Editing a minibinder against a Bacillales glycoside hydrolase family 25 protein

A tyrosine was the only aromatic residue at this site on the target, a glycoside hydrolase family 25 protein from Bacillales. It sat on a strand near the end of the chain, close to a helix bearing several valine and leucine side chains.

Target sequence, possibly one domain of the full protein: MQSRSESDVKGIDVSHWEGKIDWEKVKLEGFQFAYVKASESTSTKDPNFSRNVNGAKAAGLLVGAYHFARPDKNKASDEAEHFVSFLTQYPTDLLPVLDLEEPEDPKKISVTALVQWVQSFINVVKGKTGRDVMLYTGS

Starting minibinder, 68 residues: RRREWEWVRRNGDRVPKLALQLAAGLLGVAEDDVDVVVEDGRAFFYPVGADPDDDDNVVPILFDDDDQ

Structure prediction before any mutation:
């Protein structure tokens, strides 16, 4: 239905920190989409990713995956390739998200370097999957 | 470890400064040449004078605006 205009369309974001989730209850509470942590850095896999994606889909939520960026530690291409392995294995409904929560320390990475890192990440994901990436800067 | 976000105003909308800086860099323009529309924690950044309804002009960035 959004073909409907509702100002309170609700989503939830989850990772392994939420443990086992009752997705039918989440749906009944009015949530319509979920962003599920897939990956972090070059090699970290969220151990609940598959269960969360499958559970949310089975309850009728739209699902997107997100990657927790470490631009102070790794090349963008290495992190993007890691994330892409999840996107190709587990098709999702919503645009993939790059989570940029740690860049507030200027001694870790400059804004100029962060922009270059982000552009490289986006280009790799687009090149390998055809999908655009949405950025998230909250924390 | 909680950090206070630095916020700026653009056309009456309040956005994180980092979001503006990222968008300007991705658009390839100076920060002063970036305009924005904010909708439900989503900032749609575009070059001043460009059509914001043309997706090729727009960088969307999500942010939390509930840290009050």
């Amino acid at each position: 239905m959004q073909s409907r205009s509702e100002s309170d369309v609700k989503g939830i974001d989850v990772s392994h920190w939420e443990g086992k989730i009752d997705w039918e209850k989440v749906k009944l509470e009015g949530f319509q989409f979920a962003y599920v942590k897939a990956s972090e850095s070059t090699s970290t896999k969220d151990p609940n990713f598959s269960r969360n994606v499958n559970g949310a889909k089975a309850a009728g939520l739209l699902v997107g995956a997100y990657h927790f960026a470490r631009p102070d530690k790794n090349k963008a291409s290495d992190e993007a390739e890691h994330f892409v392995s999840f996107l190709t294995q587990y098709p999702t409904d919503l645009l993939p998200v790059l989570d940029l929560e740690e860049p507030e320390d200027p001694k870790k990475i400059s804004v100029t370097a962060l922009v270059q890192w982000v552009q490289s990440f986006i280009n790799v994901v687009k090149g390998k999957t055809g999908r655009d990436v949405m950025l998230y800067t909250g924390s | 470890r909680r950090r206070e976000w630095e916020w700026v105003r653009r056309n009456g909308d309040r956005v994180p400064k980092l979001a503006l800086q990222l968008a300007a860099g991705l658009l390839g323009v100076a920060e002063d040449d970036v305009d924005v529309v904010v909708e439900d924690g989503r900032a749609f950044f575009y070059p001043v004078g460009a059509d914001p309804d043309d997706d090729d002009n727009v960088v969307p960035i999500l942010f939390d605006d509930d840290d009050q």

Nothing was tested in the lab, and all structures and effects on binding were model predictions.

At the start, the binder's helix laid L18, Q21, L22 and L26 against target P103 and the helical residues V111, L114, V115, V118 and Q119. On the binder's fifth strand, I61 rested on target L135, while L62 touched target M134 and Y136 and paired its backbone with L135 and T137. In the binder's loops, D64 hydrogen-bonded to target Y136, and W5 lay over target T137 to S139. All edits were to the binder, and each design was built from and compared with the best design so far.

1. L22→Y/L62→I decreased predicted affinity sharply. Binder L22 had nestled against target L114 and V115, and L62 against M134 and Y136, but the variant could not be placed reliably. A bulky, polar-tipped tyrosine may have fitted the aliphatic patch poorly, although the strand edit could also have contributed. The starting design was retained.

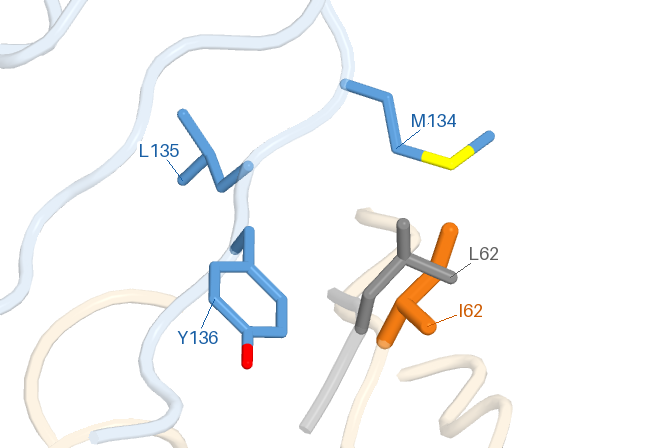
L62→I near target M134, L135 and Y136, with the variant overlaid on the earlier pose, the old side chain gray, the new one orange and target residues blue. Dashes in these pictures mark polar contacts in a single prediction; a bond that most other predictions lack is treated as absent in the text.

2. R1→Q/D40→N/R42→V/L62→A improved predicted binding, making this the best design so far. In a shifted pose, two previously unengaged binder positions reached the target: loop residue N40 hydrogen-bonded to the backbone of S7, and V42, on the fourth strand, met M134. Binder A62 gave up M134 but kept the backbone pairing and the Y136 contact, while position 1 stayed free. Valine may have taken over covering the hydrophobic methionine, but no edit could be credited alone.

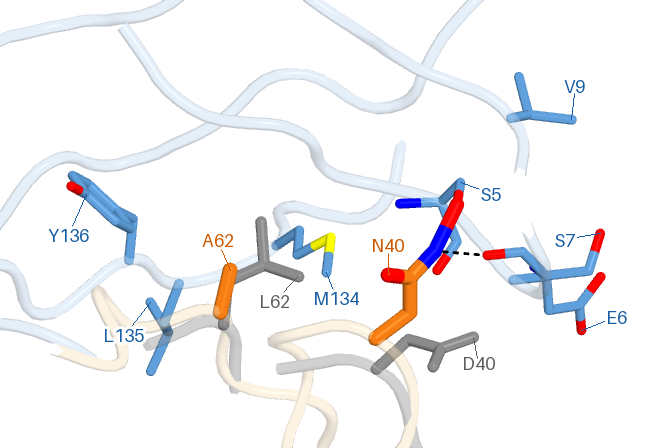
L62→A and D40→N, with target S5 to S7, V9 and M134 to Y136.

3. R3→D/W5→N was computed to be favorable, and both loop edits were carried forward. Binder R3 had leaned on target E104, whereas D3 had no lasting partner. W5 had covered target G138 and S139; the smaller N5 stayed against S139 and hydrogen-bonded to its backbone. A compact amide plausibly suited this polar stretch, though its effect was not separated from that of D3.

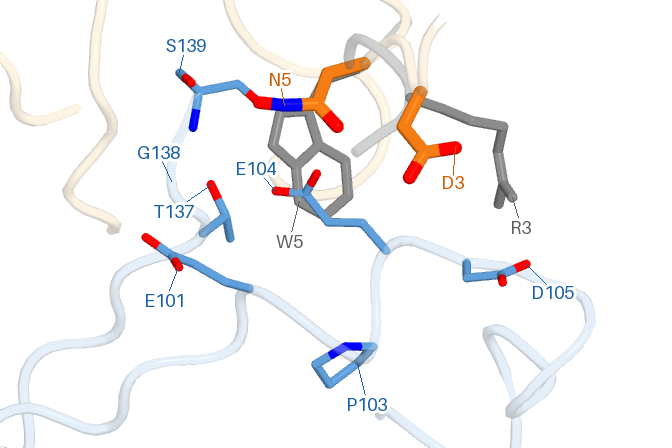
W5→N and R3→D, shown with target E104, its neighbors and T137 to S139.

4. A19→V/A62→I was expected to hurt binding and was dropped. Binder helix position 19 only grazed target T137 with either residue. I62 added contact with target M134 and preserved the strand pairing, but the binder moved, and its D64 lost the backbone bond to target G138 and contact with S139. The extra hydrophobic contact apparently did not make up for those losses.

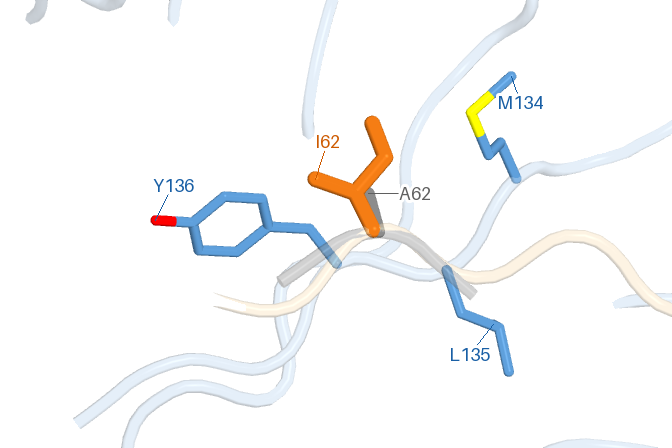
A62→I beside target M134, L135 and Y136.

5. D13→I/K17→R left predicted binding essentially unchanged and was not kept. Binder position 13, on the second strand, and position 17, on the helix, had no persistent target contact before or after, consistent with the lack of effect.

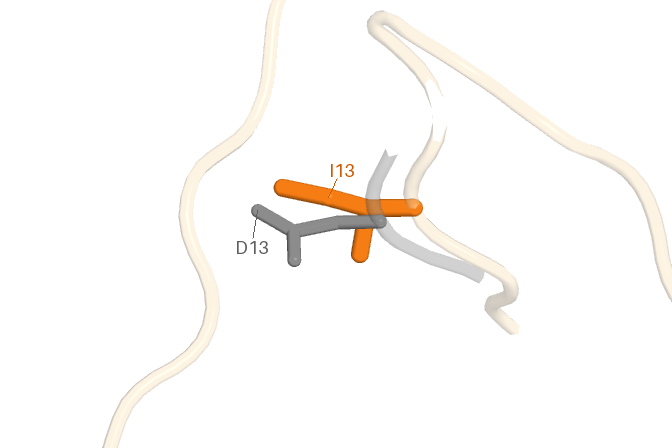
D13→I, with no target residue near enough to draw.

6. With L26→Q/I61→L, predicted affinity decreased, so neither edit was adopted. Binder L26 had lain against target V118 and Q119, whereas glutamine met I122 instead. L61 held on to target L135 but not T137. The altered pose also brought binder E4 near the like-charged target E102 and cost D64 its G138 backbone bond and S139 contact. A polar amide probably suited the patch around V118 less well, but either edit could have caused the movement.

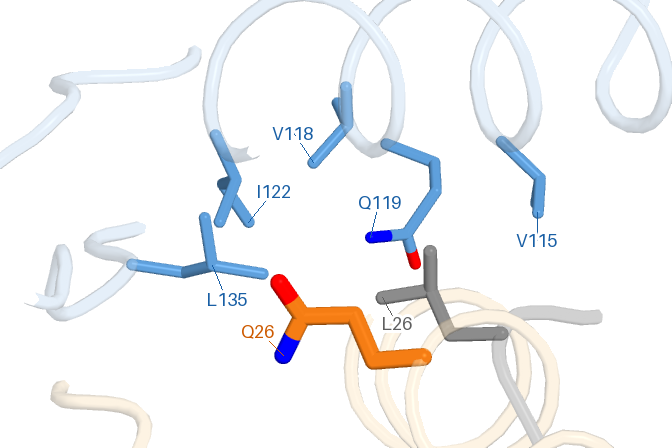
L26→Q among target V115, V118, Q119, I122 and L135.

7. L26→A/D66→N was computed to be strongly unfavorable and was discarded. Binder A26 merely brushed target Q119 and no longer reached V118, which binder L22 now touched. In the tail, the previously free position 66 skimmed target S139, while D64 lost Y136 and its backbone bond to G138. Together with the previous design, this suggested that position 26 needed a sizeable nonpolar side chain, although neither design isolated it.

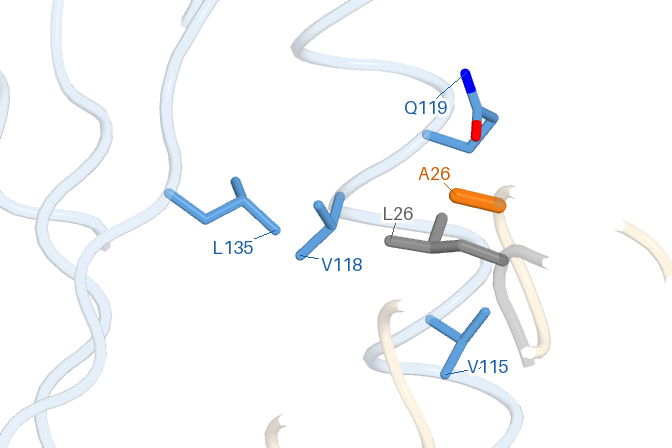
L26→A facing target V115, V118, Q119 and L135.

8. E39→N/A62→L made little difference to predicted affinity, and the best design so far stood. On the binder's third strand, N39 gave up the salt bridge that E39 had made with target R4. L62 added target V97 and M134 to its Y136 contact, with the backbone pairing intact. The loss and gain may have cancelled, or both may have been minor. Either way, alanine did not appear essential at 62.

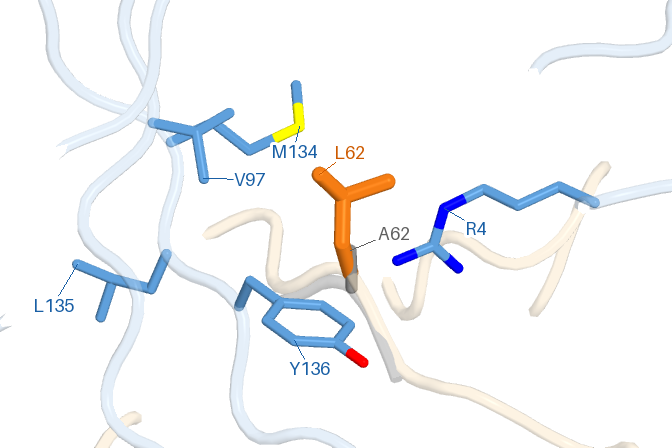
A62→L with target R4, V97 and M134 to Y136.

9. L22→P/V42→P greatly reduced predicted binding and was rejected. Binder L22 had covered target L114 and V115, and V42 had covered M134; the variant had no dependable bound arrangement. Proline lacks a backbone NH and tends to disrupt helices and strands, so damage to the binder's fold was a plausible cause.

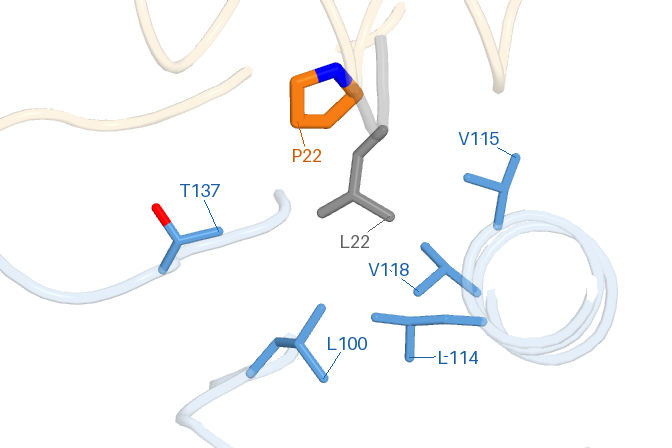
L22→P near target L100, L114, V115, V118 and T137.

10. For F63→K/D66→M, the computed effect was unfavorable, and the pair was set aside. Binder loop residue F63 had only light contact with target Y136 to G138. K63 settled against G138 and hydrogen-bonded to its backbone, but the pose changed and binder D64 no longer packed against that glycine. Position 66 remained unengaged. The new hydrogen bond may have come at the expense of the neighboring residue's fit.

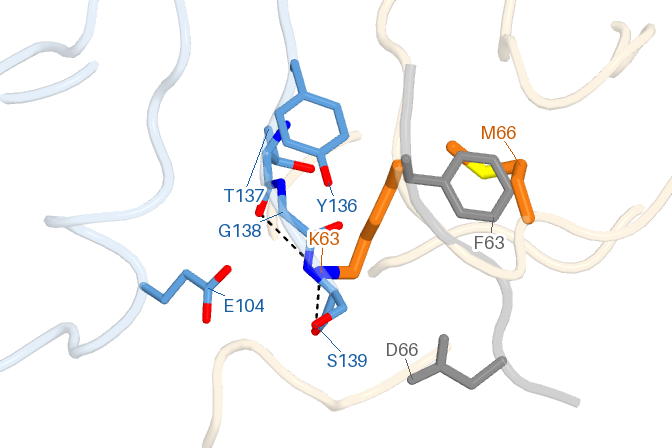
F63→K and D66→M, with target E104 and Y136 to S139.

11. G25→I/I61→L/A62→W/D66→H caused a large decrease in predicted affinity and went no further. Binder G25 had just reached target V115, I61 and A62 had lined the target strand, and D66 had been free. No trustworthy pose emerged to show their replacements' contacts. Crowding from isoleucine in the helix or tryptophan in the paired strand was a reasonable guess, but no more than that.

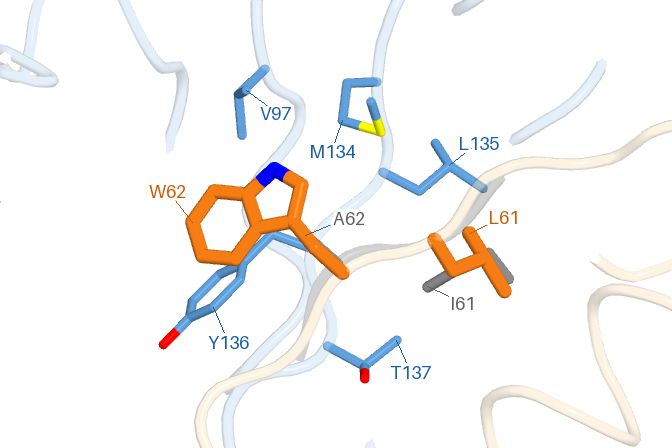
A62→W and I61→L overlaid on the earlier pose, beside target V97 and M134 to T137.

12. After E39→D/A62→V, predicted binding was about the same, and neither edit was taken up. The shorter binder D39 kept its charge but lost the salt bridge to target R4. V62 gained target M134 while retaining Y136 and the backbone bonds. Since valine is beta-branched like isoleucine, branching at 62 seemed an insufficient explanation for design 4.

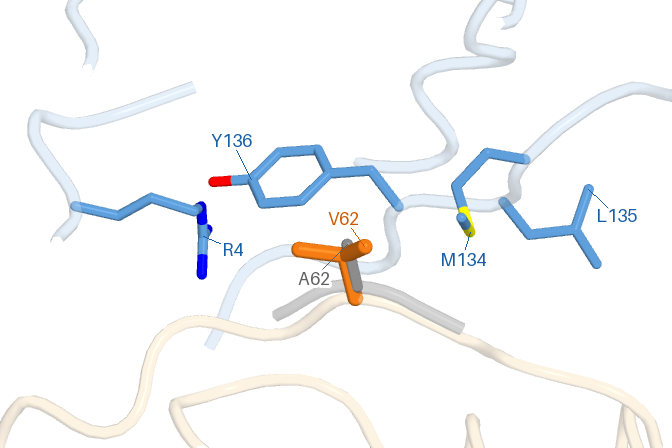
A62→V alongside target R4, M134, L135 and Y136.

13. E39→D/D64→S was computed to be roughly neutral and was not carried forward. The salt bridge to target R4 disappeared again. Binder S64 also lost the hydrogen bond and packing with target Y136, yet kept its backbone bond to G138 and contact with S139. This suggested that backbone placement at 64 mattered more than the carboxylate, and that the salt bridge was dispensable.

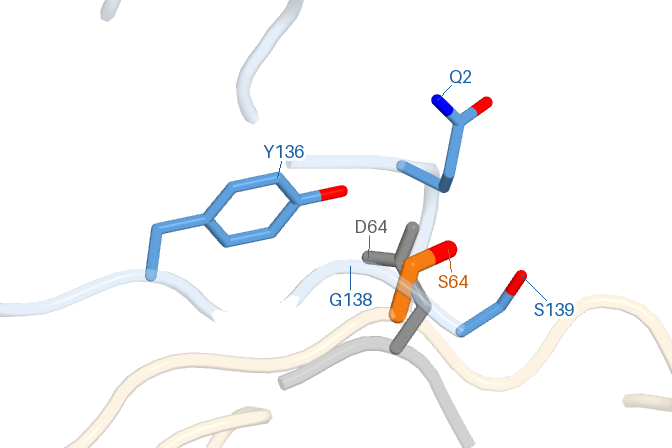
D64→S with target Q2, Y136, G138 and S139.

14. P16→F/P60→K was expected to hurt binding badly and was dropped. On the binder's second strand, F16 lost proline's faint contact with target T137. On the fifth, K60 exchanged packing against target M134 for a backbone bond to L135. Binder D64 now bonded to the backbone of target T137 instead of G138 and left S139, while F63 settled on T137. The strand pairing appeared to have slipped, perhaps because removing a proline freed a backbone NH.

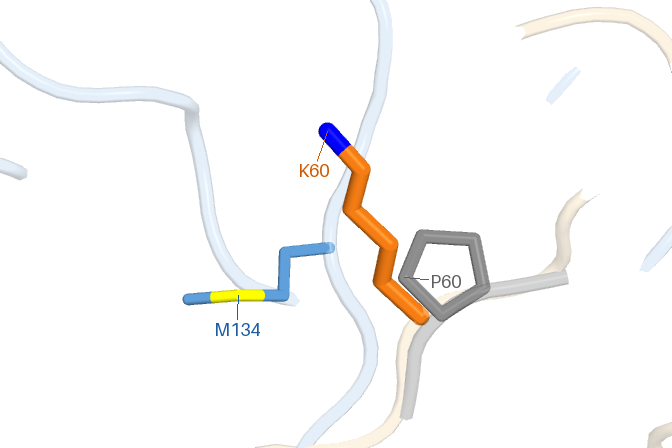
P60→K next to target M134.

15. With L18→H/L22→P, predicted affinity fell steeply, and both helix edits were rejected. Binder L18 had touched target E104 and L114; histidine instead lay against T137 and S139 and hydrogen-bonded to the G138 backbone. P22 only skimmed target V111 and V115, where leucine had sat firmly on L114 and V115. As the binder shifted, D64 lost its G138 backbone bond and S139 contact. Loss of hydrophobic packing and distortion of the helix probably both contributed.

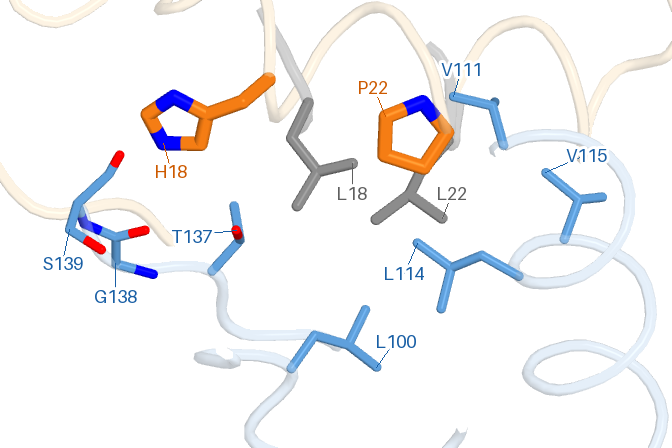
L18→H and L22→P amid target L100, V111, L114, V115 and T137 to S139.

16. Q21→E/L26→F/E39→S/F63→M reduced predicted binding and was not kept. Binder E21 still rested on target V111, S39 lost the R4 salt bridge, and M63 remained peripheral. F26 added target V115 and L135 to leucine's contacts. However, the pose moved, bringing binder P16 onto target T137 and costing D64 its G138 backbone bond and its packing with Y136 and S139. The larger ring may have displaced the binder, but the accompanying edits left the cause open.

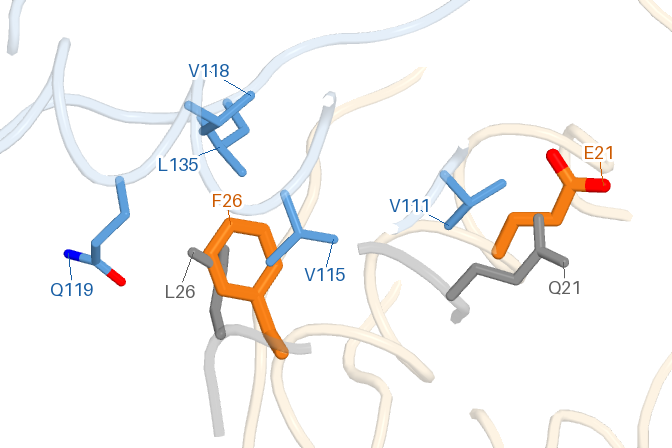
L26→F and Q21→E, with target V111, V115, V118, Q119 and L135.

17. L22→V/F63→W was computed to be unfavorable, leaving the best design so far in place. Binder V22 made only glancing contacts with target L114, V115, V118 and L135, and W63, despite its size, just brushed Y136 and T137. In the shifted pose, binder D64 lost its packing on Y136 and its hold on G138. Valine was probably too short to replace leucine, and it generally favors helices less, though tryptophan may have shared the blame.

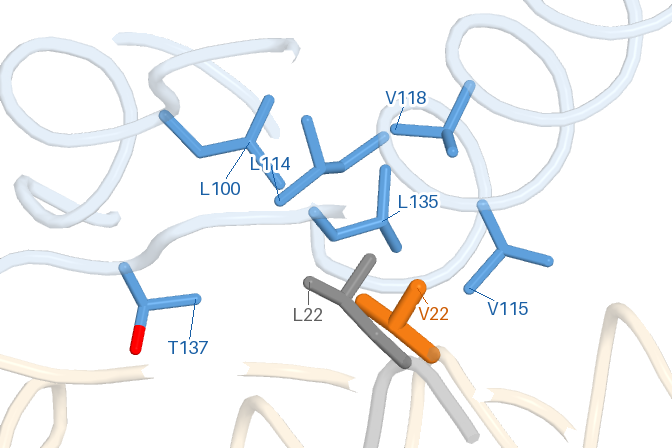
L22→V facing target L100, L114, V115, V118, L135 and T137.

18. R10→I/K17→R increased predicted affinity and became the best design so far. Neither binder position 10, on the first strand, nor helix position 17 engaged the target consistently before or after, so their contacts did not explain the gain. K17→R had also appeared in the neutral design 5, which hinted at a role for the strand-favoring I10 without isolating it.

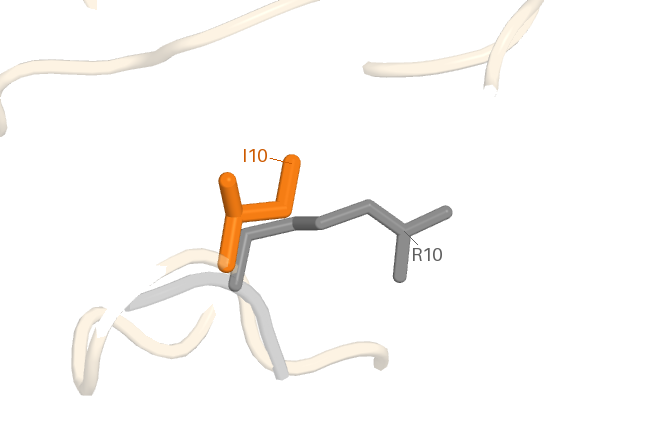
R10→I, with no target residue within drawing range.

19. A19→K/N40→H/D66→F/D67→S was expected to hurt binding severely and was discarded. Binder K19 turned a faint touch on target T137 into hydrogen bonds with it and the G138 backbone. H40 met target E6, where N40 had grazed S5, S7 and D8. F66 traded a hydrogen bond to target S139 for packing against G11, I12, F33 and Y35, and the formerly free position 67 engaged target G11 to D13. This rearrangement put binder D65 near the like-charged target D13 and stripped D64 of Y136 and the G138 backbone bond. The new contacts apparently could not compensate for relocating the tail.

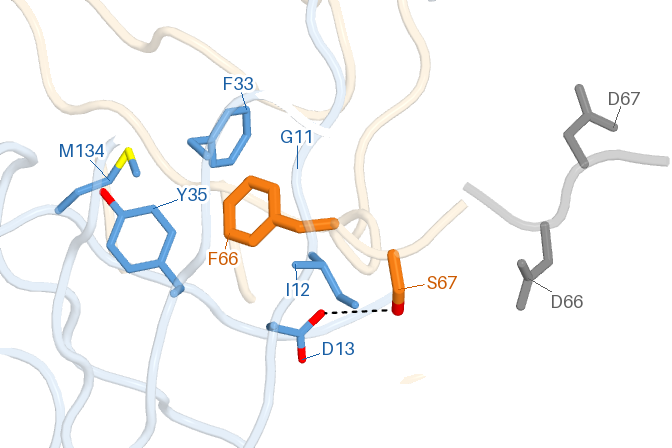
D66→F and D67→S near target G11 to D13, F33, Y35 and M134, with the earlier binder overlaid on the new pose.

Design 18 was the best overall, with predicted binding much improved over the start and a confidently modelled interface. It carried R1→Q/R3→D/W5→N/R10→I/K17→R/D40→N/R42→V/L62→A.

Final sequence: QRDENEWVRINGDRVPRLALQLAAGLLGVAEDDVDVVVENGVAFFYPVGADPDDDDNVVPIAFDDDDQ

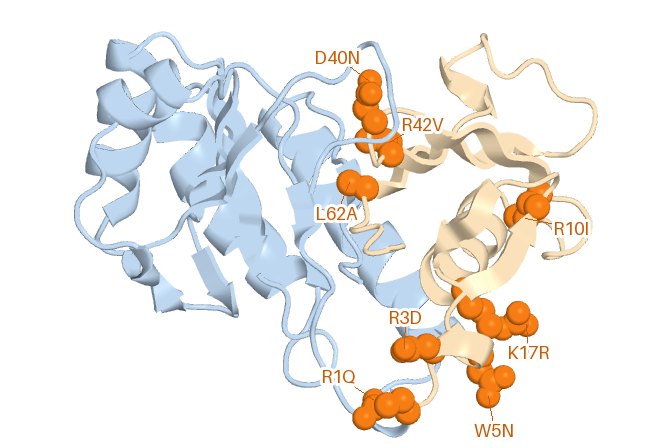
The final complex, with the target pale blue, the binder pale orange and side chains that differ from the start as orange spheres.

The predictions favored a binder that gripped the target's helix with side chains and paired with its strand through the backbone. On the binder's helix, that meant leucine at 22 against target L114 and V115 and leucine at 26 against V118 and Q119, with Q21 resting on V111. Every design that replaced either leucine had reduced predicted binding, although each also carried other edits.

On the binder's strand, the favored arrangement had I61 against target L135 and T137 and the backbone of position 62 bonded to the same residues. Alanine, valine and leucine all appeared acceptable at 62, whereas designs with isoleucine or tryptophan fared worse. Position 64 suited a small polar residue, aspartate or serine, that preserved the backbone bond to target G138. Binder W7 and D66 completed the final interface at target S139.

The predictions argued against putting proline into the binder's helix, replacing P16 and P60 together, and adding contacts that pulled position 64 away from the target's Y136 to S139 stretch.